# Tuning an antibody against shikimate kinase

On the surface of shikimate kinase from Thermomicrobia, a helix runs into a short loop and then a beta strand. That stretch, along with a neighboring strand, is the patch our antibody Fv covers.

The target sequence, which may be a single domain of the protein, is: MKIALVGGCGSGKTTIAAELKRAGHDAYIVGQEHSEVRTLWAVRSPEAVVYLHVTLDAVRERRGEHWPGWLYKKQQQRLKNAYEAADVLVNTAEQTVEESVEAILAMFPGDGDHESSAD

The starting design is: VH: QVQLQQSGAEVMKPGASVKISCKGTGYSFSLYSIEWVKQRPGHGLERIGEINLYYDTTNYNEKFRGKATFTADKSSKTAYMQLSSLTSEDSAVYYCARVLTPQVKMAYWGQGTSVTVSS VL: DVLMTQTPLSLPVSLGDQASISCRSSQSLVDEDGIKLLEWYLQKPGQSPKLLIYKASNRFSGVPDRFSGSGSGTDFTLKISRVEAEDLGVYYCFQNRHEPFTFGGGTKLEIK

Computed backbone of the complex, before any changes:
Amino acid sequence: MKIALVGGCGSGKTTIAAELKRAGHDAYIVGQEHSEVRTLWAVRSPEAVVYLHVTLDAVRERRGEHWPGWLYKKQQQRLKNAYEAADVLVNTAEQTVEESVEAILAMFPGDGDHESSAD
Amino acid sequence: QVQLQQSGAEVMKPGASVKISCKGTGYSFSLYSIEWVKQRPGHGLERIGEINLYYDTTNYNEKFRGKATFTADKSSKTAYMQLSSLTSEDSAVYYCARVLTPQVKMAYWGQGTSVTVSS
Amino acid sequence: DVLMTQTPLSLPVSLGDQASISCRSSQSLVDEDGIKLLEWYLQKPGQSPKLLIYKASNRFSGVPDRFSGSGSGTDFTLKISRVEAEDLGVYYCFQNRHEPFTFGGGTKLEIK
């Protein structure tokens, strides 16, 4: 499945994308948090959009305690359309990378489509 | 497991105000909007509006502007709806509900709160 | 406001029958990306409503595959292939394409 991953700095996009690729998905990251292009996440026509939430406190733990609040807020503004289009919301501030990957794979199982075979 | 627990039934006099609580557990409370819905006997379901806890915004059906006010306390994981200037038209069951995604509304419902306005 | 008209208002059935409920909107519920912003809810007696179908045809988690949604534009249908006792109650369609977002008037599914 072609899956676009979006989220702010420190949300774990790269690591989560790598794990989803191991599970057989065409997962890729989008730098939406750095772009004024409102719908950058849509350019490659993803089949699903996964939004990775991170808190300012978590960014400061991961990237440094002086991470600017204004930059965090600006990134949240740039991410708004991606949030509104998301098929899955993941709280990476309260979960490990492994827990975040498990939550995504529960929605989009790897190695094929299980909706009918899970029946 | 996602649960929404609402406050108990209220019997009110005309002209009073009432505040209904909705506590969300089993999920990341601040990631999702809370919807509010009114049901009068014989009148079906009416969406009042929502509070988006991620962007801290509110959106009201214009019919309820000035009647309903949404607030939340993220630390206690509780959303509130206040109804002001109560009349007999406000006698109903009120539900809170959590969205599934920003595009899919009332996936998880509270048990409802009965408000009776006696003249 | 978008008017949501459900038919029939009451649908008496025998257990095991197929049931079909119609929802018609006064405006198209399809957005510029082709997404059909129509949901179906069931309210059983004495219970809160619960989500059955979203985006016109997607079953919510735990909803049996005997429920199916279809339609586009202004005409939408909910079908139940084999009615069971637990399916009885009032069905509502709901549109979230045009503010204010509105419910249909409801269809009561009941035993003959």

Binder residues are labeled HC or LC for the heavy or light chain and numbered sequentially along each, rather than by an antibody scheme. Unlabeled residues belong to the target. Every structure and binding effect here is computed, not measured, and may be mistaken. Each trial modifies the working design, the best so far, and is compared with it.

## Trial 1: HC S28A, HC Y55D and HC P102L

These substitutions span all three heavy-chain CDRs. HC S28 hydrogen-bonds to N91, HC Y55 lies against the helix and bonds to the backbone of Q76 and K80, and HC P102 touches Y83, E84 and L89.

Together they are predicted to destabilize the complex severely, and the starting design stays. The model cannot place the variant reliably, so there are no new contacts to read. Losing a hydroxyl, an aromatic ring and proline's rigidity at once may be too much, but the blame cannot be divided.

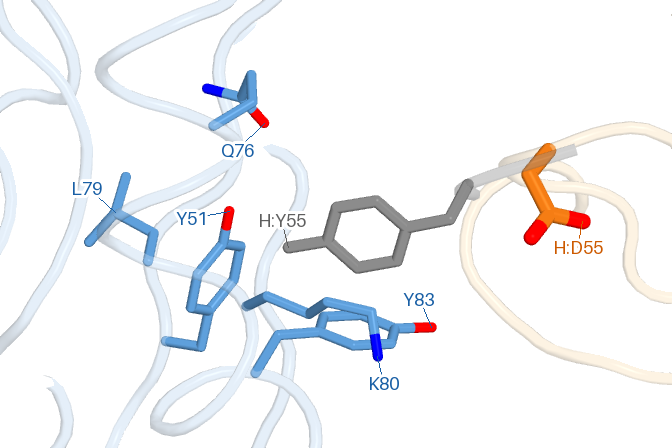
HC Y55D near Y51, Q76, K80 and Y83, with the old side chain in gray, the new one in orange and target residues in blue. Each close-up shows one of several predicted models, with close polar atoms joined by dashes; the text goes by what most predictions agree on, which may be fewer bonds.

## Trial 2: HC P102Y and LC E32K

HC P102, in CDR-H3, reaches both the helix and L89 on the strand. LC E32, in CDR-L1, has no lasting contact with the target.

The pair is predicted to be beneficial and enters the working design. HC Y102 rests against Y83 and E84 but leaves L89, while HC Y55 loses its bond to Q76. A broad aromatic ring may cover the helix better than proline does. LC K32 also stays clear of the target, though its reversed charge could contribute from a distance.

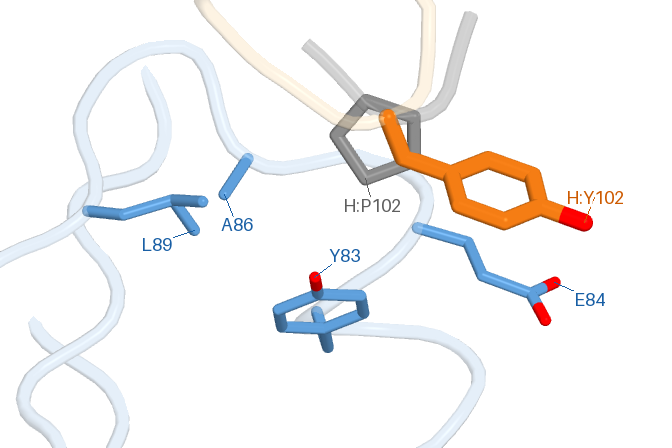
HC P102Y beside Y83, E84, A86 and L89.

## Trial 3: HC L31T

HC L31, in CDR-H1, nestles against H53, L89 and N91, and its backbone hydrogen-bonds to Y83.

Threonine here is predicted to be deleterious and is not kept. It forms a hydrogen bond to N91 but gives up the leucine's packing and the bond to Y83. The shorter, more polar side chain probably cannot fill this spot on the strands.

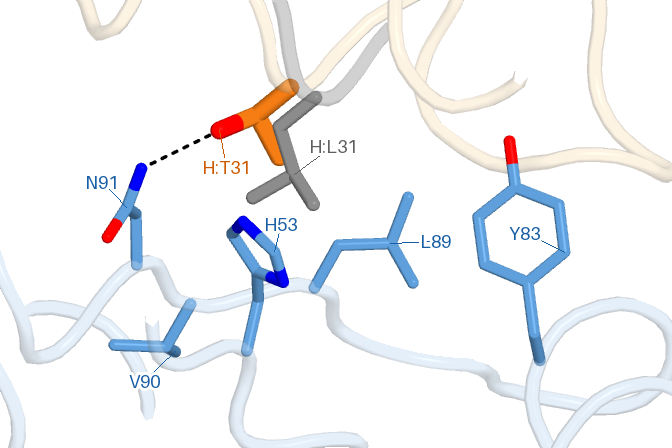
HC L31T among H53, Y83, L89, V90 and N91.

## Trial 4: HC Y54L

HC Y54, in CDR-H2, hydrogen-bonds to Y51, H53 and Q76, and its ring contacts Y51, H53 and Y83.

The substitution is predicted to stabilize the complex, so it is carried forward. Leucine surrenders those hydrogen bonds but still sits against Y51 and Y83. Nearby, HC N52 gains a bond to Y83 and HC Y55 recovers its bond to the Q76 backbone. A smaller hydrophobic side chain may let the whole loop settle more comfortably.

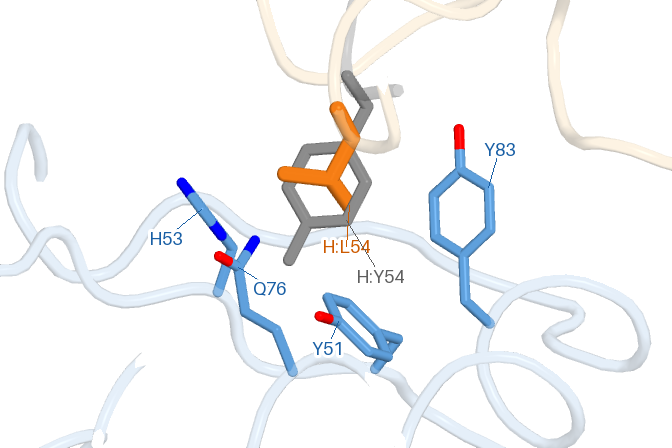
HC Y54L with Y51, H53, Q76 and Y83.

## Trial 5: HC T101I, HC Y102V and LC Y54R

HC T101 touches D87 in the target's loop, HC Y102 covers Y83 and E84, and the framework residue LC Y54 only grazes M107.

The combination is predicted to destabilize the complex and is set aside. HC I101 adds contact with L89, HC V102 keeps the tyrosine's partners, and LC R54 remains peripheral. HC N52 loses its bond to Y83. That loss, or valine's smaller surface, could account for the result, but no substitution is tested alone.

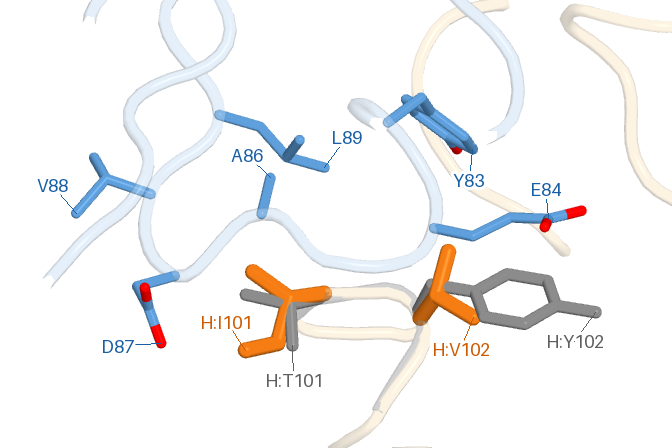
HC T101I and HC Y102V alongside Y83, E84, D87 and L89.

## Trial 6: HC L100E and HC Y102N

Both positions lie in CDR-H3, where HC L100 brushes L89 and HC Y102 leans on the helix.

The predicted effect is deleterious, leaving the working design unchanged. HC N102 trades packing against Y83 and E84 for a hydrogen bond to the E84 backbone. HC E100 still only skims L89, and HC T101 picks up A86. The lost ring may be costly, as may a negative charge near hydrophobic L89.

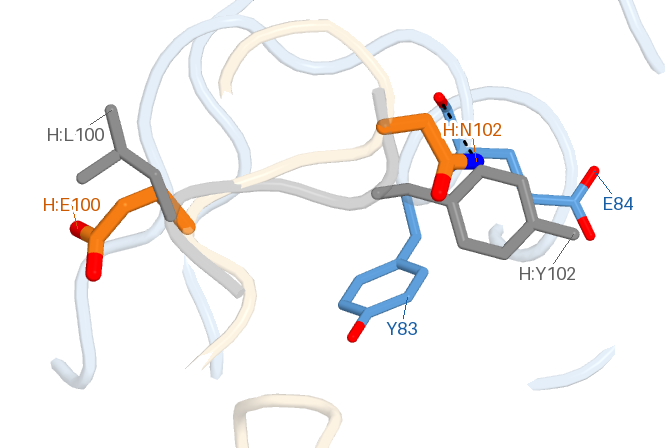
HC Y102N and HC L100E with Y83 and E84.

## Trial 7: HC Y102H

Here the tyrosine lying against Y83 and E84 becomes a histidine.

The exchange is predicted to be neutral, and the tyrosine stays. HC H102 keeps contact with E84 but not Y83. This suggests that a smaller aromatic ring is enough, and that touching Y83 from this position is optional.

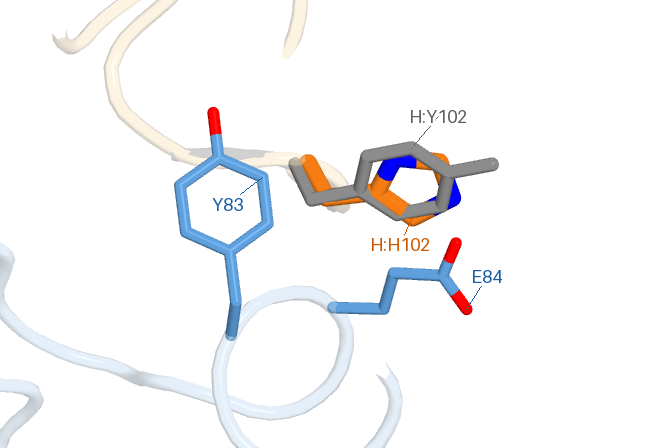
HC Y102H next to Y83 and E84.

## Trial 8: HC Y55G

HC Y55, in CDR-H2, lies along Q76, K80 and Y83 and hydrogen-bonds to the backbone of Q76 and K80.

Glycine is predicted to be strongly deleterious and is discarded. The position loses its hold on the target and the antibody sits differently, without the HC N52 bond to Y83 or the HC L54 contact with Y51. The tyrosine likely anchors the entire loop, and glycine's flexibility may compound its removal.

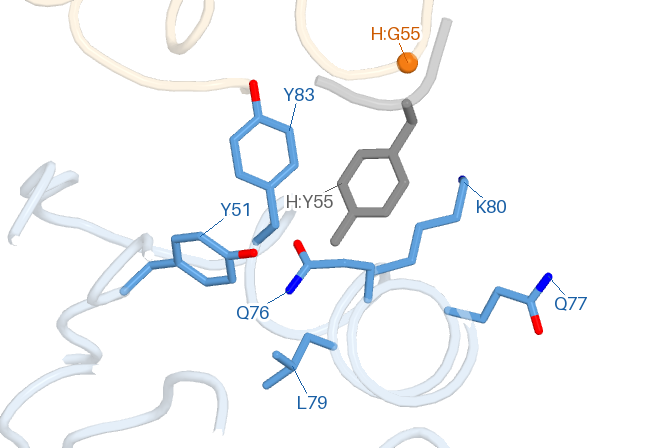
HC Y55G beside Q76, Q77, L79, K80 and Y83.

## Trial 9: HC Y32F and HC Y55I

HC Y32, in CDR-H1, rests on L89, while HC Y55 grips the helix through both packing and hydrogen bonds.

This pair is predicted to destabilize the complex greatly and is dropped. HC F32 preserves the L89 contact, but HC I55 scarcely reaches K80. HC L31 also loses its bond to Y83, and HC L54 comes off Y51. The isoleucine is the likelier cause, since it offers neither a flat ring nor a hydroxyl.

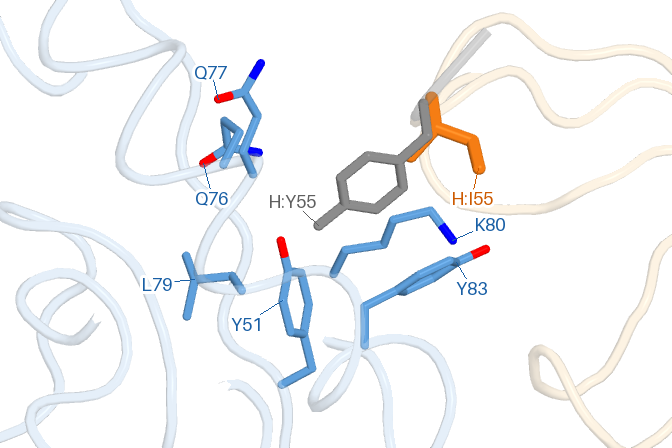
HC Y55I near Y51, Q76, K80 and Y83.

## Trial 10: HC Y32F and HC S33N

The substitution of HC Y32, which contacts L89, now comes with one at HC S33, which lightly touches Y83.

The prediction is neutral, and neither is adopted. Both new residues keep the old contacts, although HC N52 loses its bond to Y83. The HC Y32 hydroxyl therefore looks dispensable, which points further toward HC Y55I as the problem in trial 9.

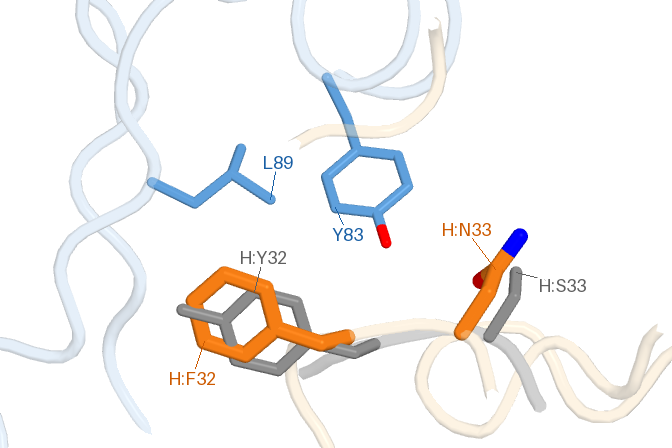
HC Y32F and HC S33N with Y83 and L89.

## Trial 11: HC S28E and HC L54N

HC S28, in CDR-H1, hydrogen-bonds to N91 and E94 in the working design. HC L54 sits against Y51 and Y83.

A large destabilization is predicted, so both substitutions are left behind. HC E28 still touches N91, but loses the hydrogen bonds and brings its negative charge close to E94. HC N54 keeps Y83 and swaps packing against Y51 for a hydrogen bond, while HC L31 gains contact with Y51. Charge repulsion and reduced hydrophobic contact are both plausible causes.

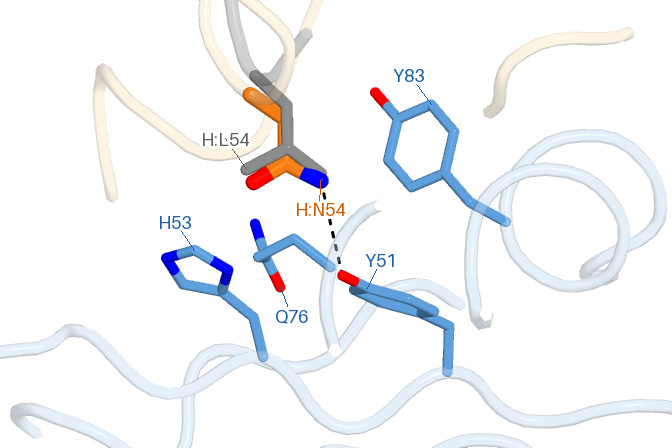
HC L54N among Y51, H53, Q76 and Y83.

## Trial 12: HC L54F

The leucine against Y51 and Y83 gives way to a larger hydrophobic residue.

Phenylalanine is predicted to be deleterious, and the leucine remains. The ring contacts H53 and Y83 but misses Y51. The HC N52 bond to Y83 and the HC Y55 bond to Q76, both gained in trial 4, disappear. With tyrosine also trailing leucine, an aromatic ring seems too bulky here.

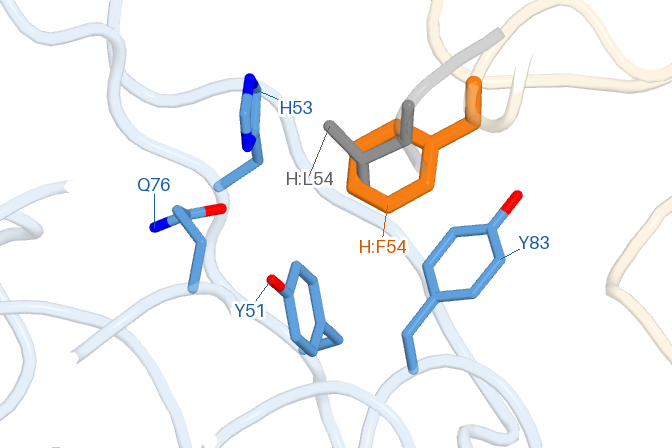
HC L54F with Y51, H53, Q76 and Y83.

## Trial 13: HC L31N

Asparagine is close in size to HC L31, which contacts H53, L89 and N91 and bonds to Y83 through its backbone.

The substitution is predicted to destabilize the complex substantially and is rejected. The antibody moves, with HC N31 touching L89 and V90 and bonding to the N91 backbone. HC S28 leaves N91 and E94 for Q95, and HC S30 takes up N91. As with threonine, new hydrogen bonds apparently cannot replace the leucine's hydrophobic fit.

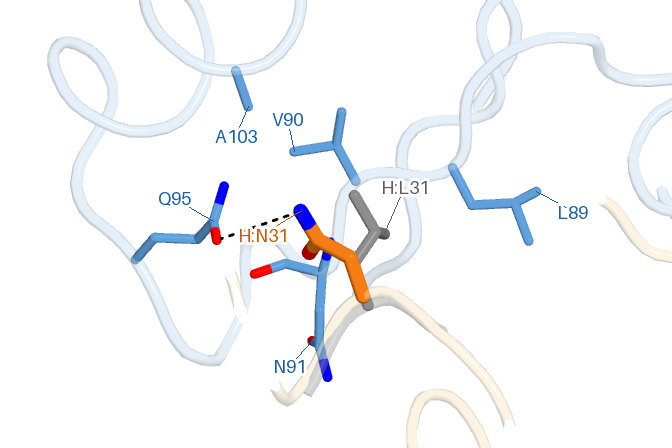
HC L31N near L89, V90, N91 and Q95, with the old binder overlaid on the new pose.

## Trial 14: HC V99T, HC T101V and HC M106F

Of these CDR-H3 residues, only HC T101 consistently touches the target, at D87.

The set is predicted to stabilize the complex and joins the working design. HC V101 contacts A86, D87 and V88, while HC T99 and HC F106 stay off the target. Replacing a hydroxyl with a methyl may improve the fit against the target's loop, but the other substitutions could help by shaping CDR-H3, so the credit is unresolved.

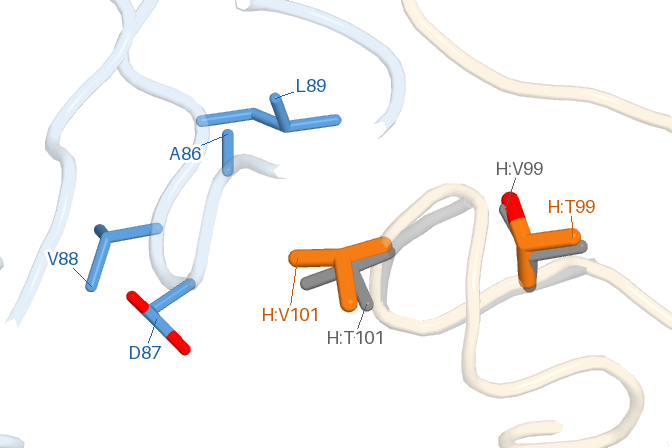
HC T101V and HC V99T with A86, D87, V88 and L89.

## The final design

The best design carries HC Y54L, HC V99T, HC T101V, HC P102Y, HC M106F and LC E32K. Its modeled interface is confident, and it is predicted to form a much more stable complex than the starting design.

Its sequence is: VH: QVQLQQSGAEVMKPGASVKISCKGTGYSFSLYSIEWVKQRPGHGLERIGEINLLYDTTNYNEKFRGKATFTADKSSKTAYMQLSSLTSEDSAVYYCARTLVYQVKFAYWGQGTSVTVSS VL: DVLMTQTPLSLPVSLGDQASISCRSSQSLVDKDGIKLLEWYLQKPGQSPKLLIYKASNRFSGVPDRFSGSGSGTDFTLKISRVEAEDLGVYYCFQNRHEPFTFGGGTKLEIK

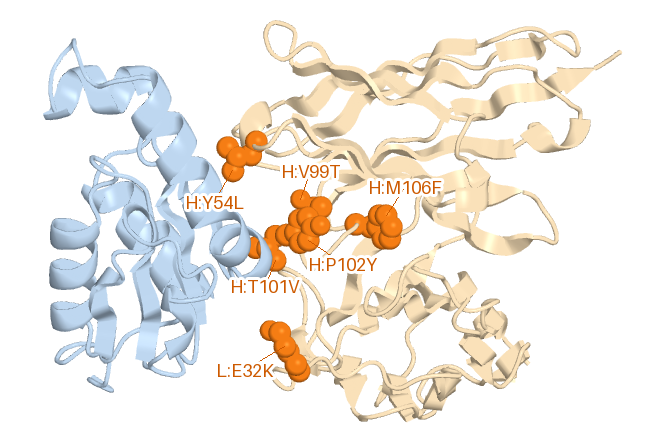
The final complex, with the target in pale blue, the binder in pale orange and side chains that differ from the start as orange spheres.

## What this target wants

The predictions favor a heavy-chain interface built around Y83 and L89. Its clearest anchors are HC Y55, with a ring and hydroxyl against the helix, and HC L31, with a hydrophobic side chain against the strands. HC 54 does best with leucine, while HC 102 accepts tyrosine or histidine and HC 32 appears to accept tyrosine or phenylalanine.

More tentatively, the predictions favor valine at HC 101 and a small hydrogen-bonding residue at HC 28. The light chain adds a salt bridge from LC K55 to D87, which no trial tests.

They disfavor replacing HC Y55, making HC 31 polar, putting an aromatic ring at HC 54 and, probably, placing an acid near E94. Across this patch, a new hydrogen bond is a poor predicted trade for well-fitted hydrophobic contact.